# Nanobody mutations against a molybdopterin synthase sulfur carrier subunit

The target is the molybdopterin synthase sulfur carrier subunit from Chloroflexota.

Target sequence: MNTQSNESKPANNRLDNYDSVTIELFGTARLLAGKNKISITYDNPTHLWELLRKLADIEPKLVGIVISNDRNSLTKSFILNLNGDRFVTDMNEVVVSGDNVLIFSSQSGG

Starting nanobody, numbered sequentially along the chain: QVQLVESGGGLVQVGGSLRLSCVVSGSVSNMFLMGWYRQAPGKRREMVADIFGDGITDYAGSVKGRFTISRDNAKKTSYLQMNNVKPEDTGVYYCRLLSGRNYWGQGTQVTVSS

This is the structural model for those sequences.
Amino acid sequence: MNTQSNESKPANNRLDNYDSVTIELFGTARLLAGKNKISITYDNPTHLWELLRKLADIEPKLVGIVISNDRNSLTKSFILNLNGDRFVTDMNEVVVSGDNVLIFSSQSGG
Amino acid sequence: QVQLVESGGGLVQVGGSLRLSCVVSGSVSNMFLMGWYRQAPGKRREMVADIFGDGITDYAGSVKGRFTISRDNAKKTSYLQMNNVKPEDTGVYYCRLLSGRNYWGQGTQVTVSS
Repeated sequence: MNTQSNESKPANNRLDNYDSVTIELFGTARLLAGKNKISITYDNPTHLWELLRKLADIEPKLVGIVISNDRNSLTKSFILNLNGDRFVTDMNEVVVSGDNVLIFSSQSGG
Repeated sequence: QVQLVESGGGLVQVGGSLRLSCVVSGSVSNMFLMGWYRQAPGKRREMVADIFGDGITDYAGSVKGRFTISRDNAKKTSYLQMNNVKPEDTGVYYCRLLSGRNYWGQGTQVTVSS
């Protein structure tokens, strides 16, 4: 019956690639991509600029609006947060499997 | 140790209103993003609304204009005000917190009856 040891199990085996990073897109970036999540596989370790280039290959509609034309950074209207912990402007930062990279615009009045 | 507890679900008539709450317990250093997702039977879990610590929001197109997400940082609580509900709003609603990692609630059932 309703046993106390029936605590929530860790998330089920999602068929995640252990070498993947999750990119979450919000606002304009989400609308342009048509999806809110993208998993990107890569060789570890990977720099953020490498991740952005792979994202640009997967979602070319983001280039010029969200991702800079040289594909090495975000445009000035977009910011990046790692894991909900910190904002990042240095695209040489290293990300690892299991990280969440959040990309969103700063909204200023509508 | 972090737990998210949803409440406020239940039966609501088409066109009616319902308010969901999600309380975060345990130690979190930063409630960067709180959100609500939902899952109807036989469908994938979908984003409904997100709210950042500074109050900026993002909504799924299907609920924009009808649902409002808000948060009370002092009470470690997010709210989803559901107005003018439709049959397609039926599902299990899950609270999400992103603070270094994802935390999910166990869900609260919302059923829209005609």

All structures and binding changes here are computational predictions, not measurements.

## 1. Phe32Leu

Binder Phe32, in CDR1, rests against target Asn81, Gly84, Phe87, Leu102 and Phe104. With leucine there, the candidate underperforms the parent sequence in silico. No reliable binding pose emerges. Leucine keeps the hydrophobic character but probably covers this patch less fully than a flat ring.

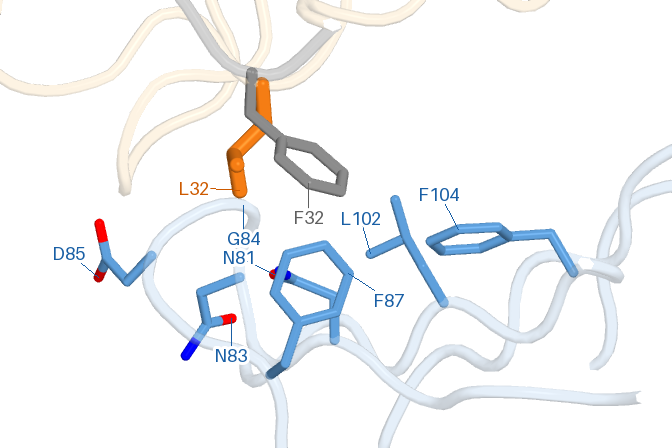
Phe32Leu near target Phe87, Leu102 and Phe104, with the old side chain gray, the new one orange and target residues blue. Throughout, dashed lines are the polar contacts of just the one model drawn; the discussion ignores those that don't recur across predictions.

## 2. Phe32His + Leu33Val + Phe52Ile

Besides Phe32, this candidate changes binder Leu33, which contacts target Phe26, and CDR2's Phe52, which contacts target Phe26 and Phe104. It underperforms in silico, and its placement is uncertain. Making one hydrophobic side chain polar and shrinking its neighbors may weaken the packing, though no single mutation can be blamed.

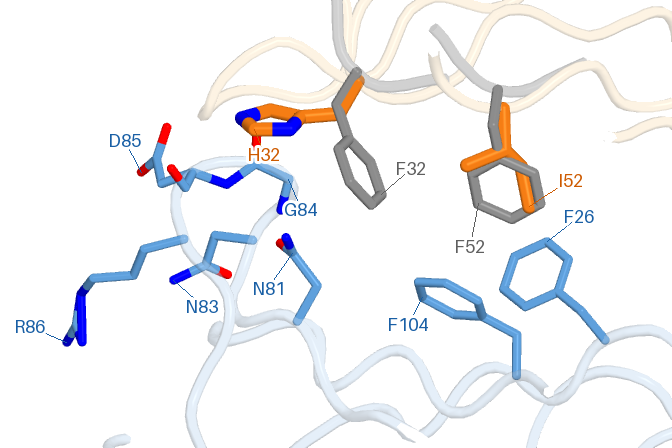
Phe32His and Phe52Ile near target Phe26, Asn81 and Phe104.

## 3. Asp58Thr + Leu98Pro + Asn102Glu

Binder Asp58, in CDR2, forms a salt bridge with target Arg30 and a hydrogen bond to the Gly27 backbone. In CDR3, Leu98 lies against target Asn83, Gly84 and Leu102, while Asn102 grazes target Asn100.

The combination underperforms in silico. The model finds no dependable pose. Threonine cannot form the salt bridge and proline constrains the loop, so either could contribute.

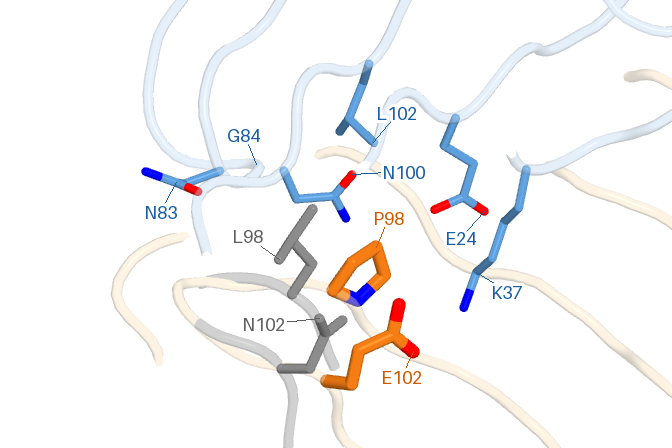
Leu98Pro and Asn102Glu near target Asn83, Gly84, Asn100 and Leu102.

## 4. Phe32Leu + Ser99Ala

Leucine again replaces Phe32, now alongside a change to CDR3's Ser99, which brushes target Asn83 and Asp85. In silico, the pair underperforms the parent. The pose is unresolved, as with Phe32Leu alone, so alanine offers no evident rescue.

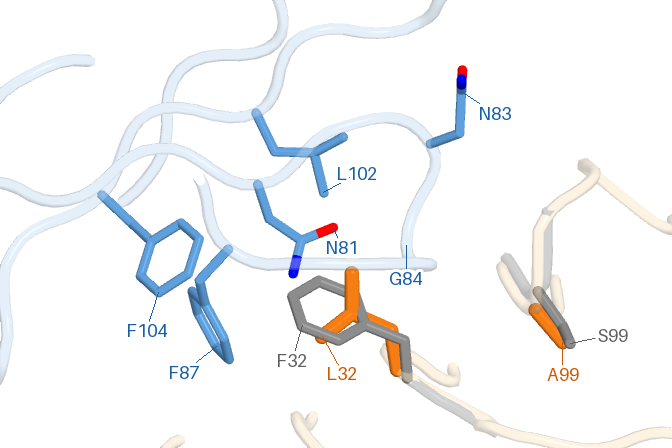
Phe32Leu and Ser99Ala with target Asn83, Phe87, Leu102 and Phe104.

## 5. Asp50Glu + Asp58Ser

In CDR2, Asp50 sits against target Phe26, and Asp58 engages target Gly27 and Arg30. This candidate underperforms in silico, without a trustworthy pose. It keeps a charge beside the aromatic ring while removing the one that pairs with arginine, plausibly a poor trade.

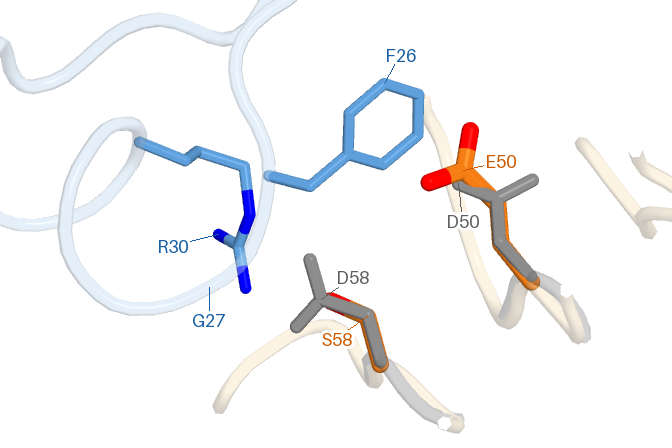
Asp50Glu and Asp58Ser near target Phe26, Gly27 and Arg30.

## 6. Gly100Asp

The backbone of binder Gly100, in CDR3, hydrogen-bonds to the backbone of target Asn83 and also to Asp85. Aspartate performs on a par with glycine in silico, and the parent is retained. The nanobody adopts a different pose, with Asp100 only skimming target Phe87, so the tie does not show that the original arrangement accepts a side chain.

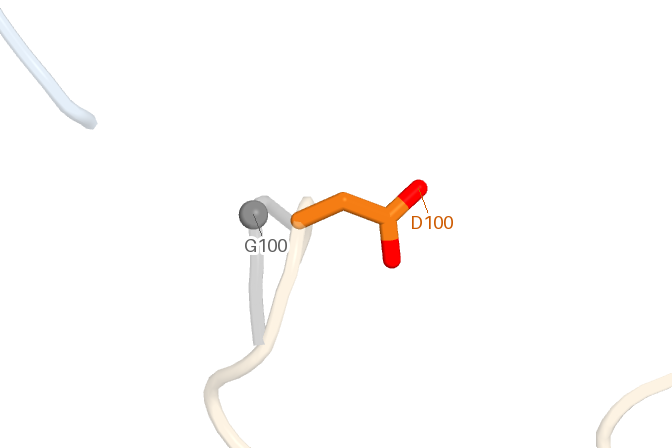
Gly100Asp, with the earlier binder laid onto the new pose and no target residue close enough to draw.

## 7. Gly100Pro

Proline takes the place of the same glycine beside target Asn83 and Asp85. The result underperforms in silico. No convincing pose is found. Proline lacks a backbone NH and restricts backbone angles, either of which could upset the hydrogen bonding.

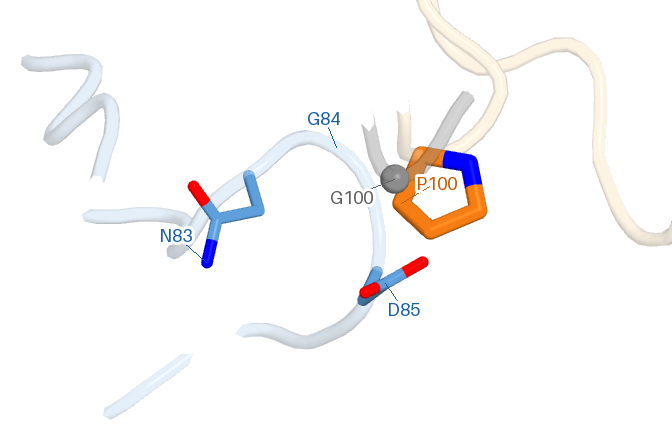
Gly100Pro beside target Asn83, Gly84 and Asp85.

## 8. Gly100Tyr

Here a large aromatic residue replaces Gly100, whose contacts with target Asn83 and Asp85 use only its backbone. Tyrosine underperforms glycine in silico. The binding geometry is uncertain, perhaps because the ring hinders a close backbone approach.

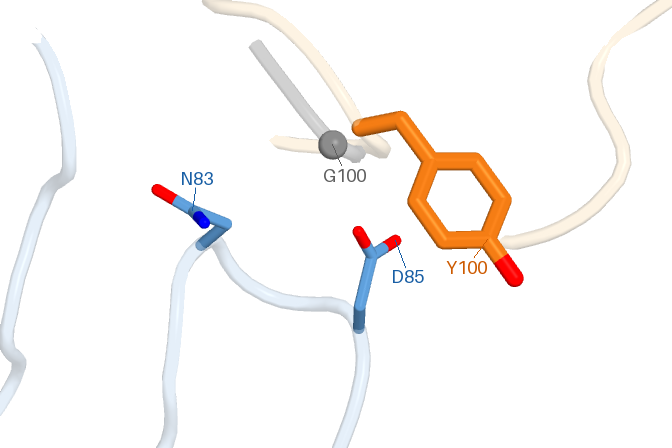
Gly100Tyr beside target Asn83 and Asp85.

## 9. Asp54Asn + Ser99Gly

Binder Asp54, in CDR2, has no persistent target contact, and Ser99 lightly touches target Asn83 and Asp85. The candidate outperforms the parent in silico by a wide margin and becomes the new parent sequence.

The pose shifts. Asn54 still makes no steady contact, Gly99 grazes target Asn83 and Gly84, and Gly100 keeps its bond to Asn83 but not to Asp85. These contacts do not explain the gain. Added loop flexibility or the loss of a negative charge could each play a part.

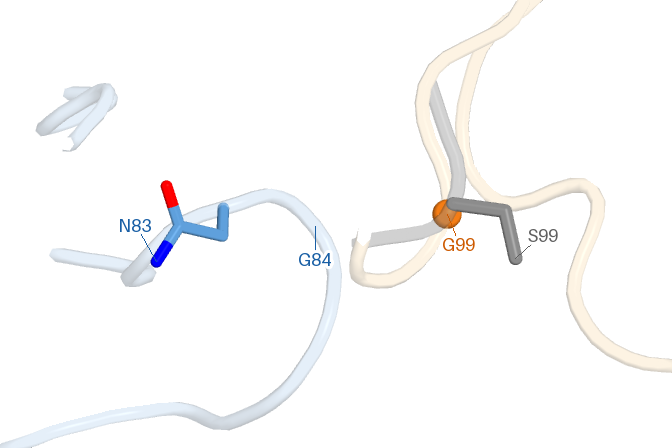
Ser99Gly beside target Asn83 and Gly84.

## 10. Gly100Pro + Arg101Leu + Asn102Trp

In CDR3, Gly100 bonds backbone to backbone with target Asn83, Arg101 brushes that same residue, and Asn102 brushes target Asn100. Mutated together, they greatly underperform the parent in silico. No credible pose remains. Proline is a likely contributor given candidate 7, but the other mutations may add to the loss.

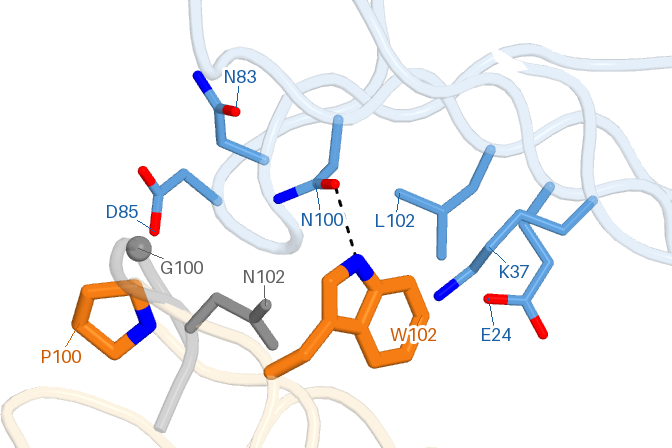
Gly100Pro and Asn102Trp near target Asn83, Asp85, Asn100 and Leu102.

## 11. Gly53Ser + Ile56Thr + Arg101Ser

In CDR2, Gly53 has no lasting target contact and Ile56 just reaches target Ser108. Arg101 makes glancing contact with target Asn83. This set outperforms the parent in silico, and all its mutations are carried forward.

Thr56 now nestles against target Ser108, and binder Asp58 gains packing against target Phe26. Neither new serine steadily touches the target. A smaller, polar threonine may suit the Ser108 loop, although its contribution is not isolated.

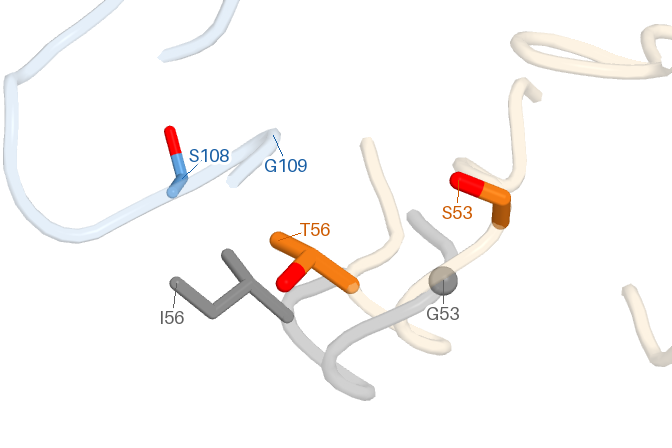
Ile56Thr and Gly53Ser near target Ser108 and Gly109.

## 12. Gly99Leu

In the current parent, Gly99 skims target Asn83, Gly84 and Asp85. In silico, leucine underperforms it, so glycine stays.

Leu99 touches the same residues just as lightly. Elsewhere, binder Tyr37 gains contact with target Lys37, and binder Asn102 hydrogen-bonds to target Asn100, so added contacts alone do not ensure improvement. Leucine may cost flexibility while finding little to bury against this polar stretch.

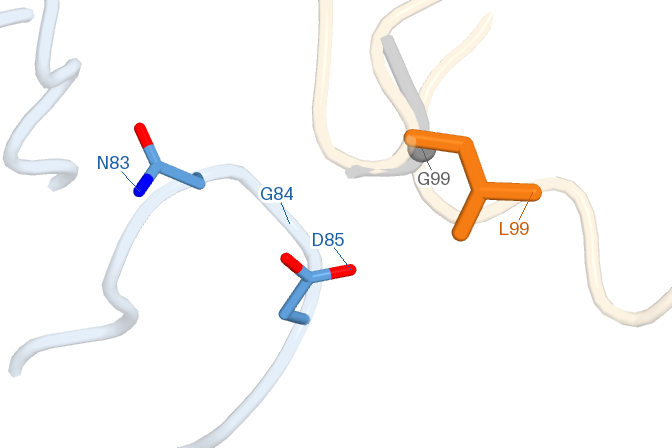
Gly99Leu beside target Asn83, Gly84 and Asp85.

## 13. Phe32Leu

This mutation returns on the current parent, where Phe32 still covers target Asn81, Gly84, Phe87, Leu102 and Phe104. The candidate underperforms heavily in silico.

Leu32 retains Asn81, Gly84 and Phe87 but loses Leu102 and Phe104, and binder Leu98 no longer packs against target Asn83. The ring appears necessary to span the patch, consistent with every earlier replacement here.

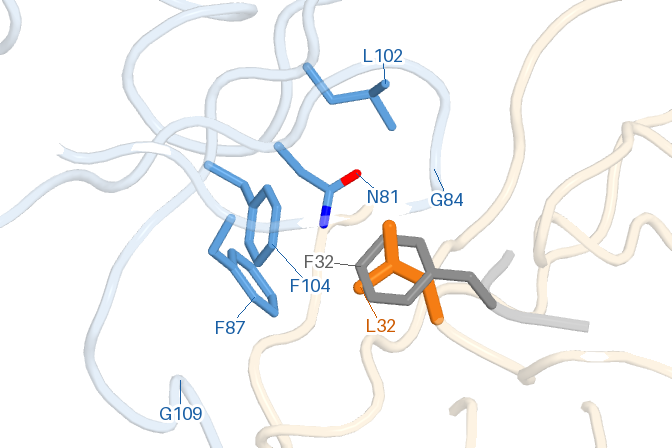
Phe32Leu among target Asn81, Gly84, Phe87, Leu102 and Phe104.

## 14. Asp50Val

Binder Asp50 holds its carboxylate against target Phe26. Valine strongly outperforms it in silico, making this candidate the parent sequence.

Val50 keeps the contact, and framework residue Met47 now also reaches Phe26. Burying a charge against a nonpolar ring costs hydration, and valine probably removes that penalty at a similar size. Candidate 5, which kept an acid here, fits this reading.

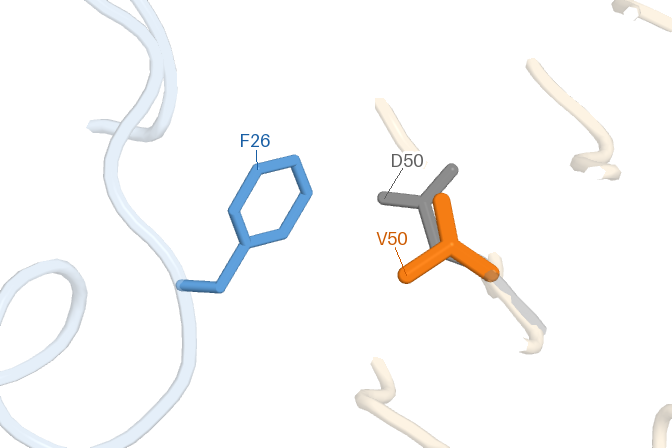
Asp50Val against target Phe26.

## 15. Asp58Glu

Binder Asp58 contacts target Phe26, hydrogen-bonds to the Gly27 backbone and forms a salt bridge with Arg30. The longer acid roughly matches it in silico, and aspartate is kept.

Glu58 preserves those interactions and adds packing against Arg30, while binder Leu33 loses contact with Phe26. The charge seems to matter more than side-chain length.

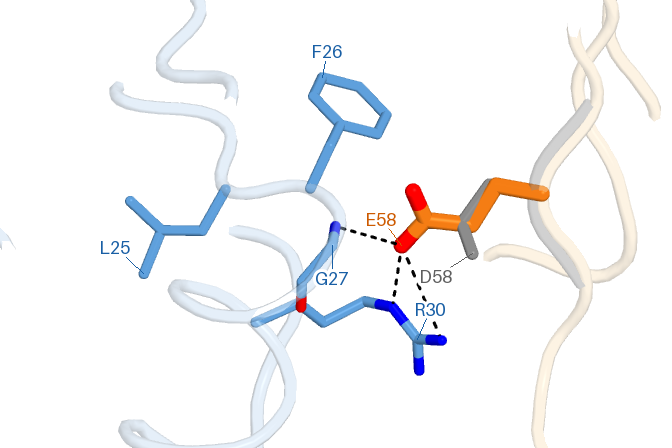
Asp58Glu near target Phe26, Gly27 and Arg30.

## 16. Gly100Asn

Gly100 makes its backbone hydrogen bond with target Asn83. With asparagine substituted, the nanobody underperforms in silico. The bond disappears, and Asn100 only brushes target Asn83, Gly84 and Asp85. As with the other replacements, a side chain seems hard to accommodate while keeping the original backbone pairing.

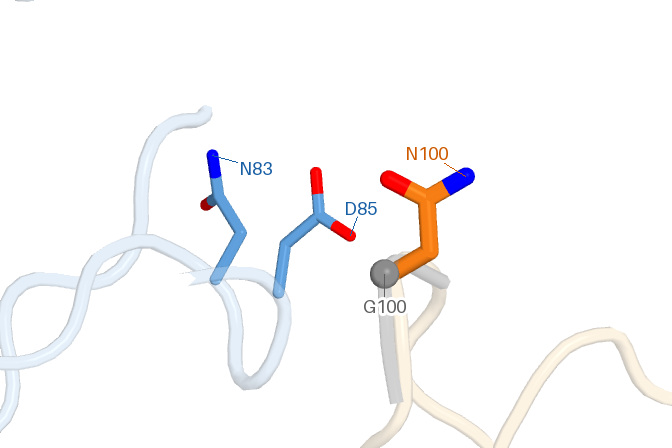
Gly100Asn beside target Asn83 and Asp85.

## What the predictions favor for this target

The best design is candidate 14, carrying Asp50Val + Gly53Ser + Asp54Asn + Ile56Thr + Ser99Gly + Arg101Ser. It far outperforms the starting nanobody in silico, with a confidently predicted interface.

Final sequence: QVQLVESGGGLVQVGGSLRLSCVVSGSVSNMFLMGWYRQAPGKRREMVAVIFSNGTTDYAGSVKGRFTISRDNAKKTSYLQMNNVKPEDTGVYYCRLLGGSNYWGQGTQVTVSS

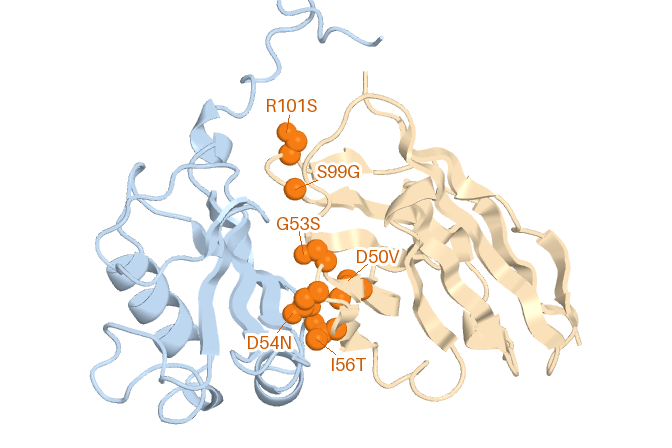
The final complex, with the target pale blue, the binder pale orange and side chains that differ from the start as orange spheres.

The predictions favor hydrophobic cover for the target's strands. Binder position 32 prefers phenylalanine, which spans target Phe87, Leu102 and Phe104, with binder Leu98 also resting on Leu102. Target Phe26 is surrounded by binder Leu33, Met47, Val50 and Phe52, and position 50 does much better with a small nonpolar side chain than with aspartate.

Polar interactions complete the modelled interface. Either acid at binder position 58 pairs with target Arg30 and the Gly27 backbone. Binder Arg96 forms a salt bridge with target Glu24, the Tyr59 backbone bonds to target Arg30, and Asn30 bonds to the target's Gly84 backbone, though these binder residues are never varied. Thr56 fits against target Ser108, with support only from a combined change.

Beside the target's Asn83–Gly84 loop, the predictions favor glycine at binder positions 99 and 100, the latter pairing its backbone with Asn83. They argue against bulk or proline in that stretch, against shrinking Phe32, against an acid at position 50, and tentatively against removing the charge at position 58.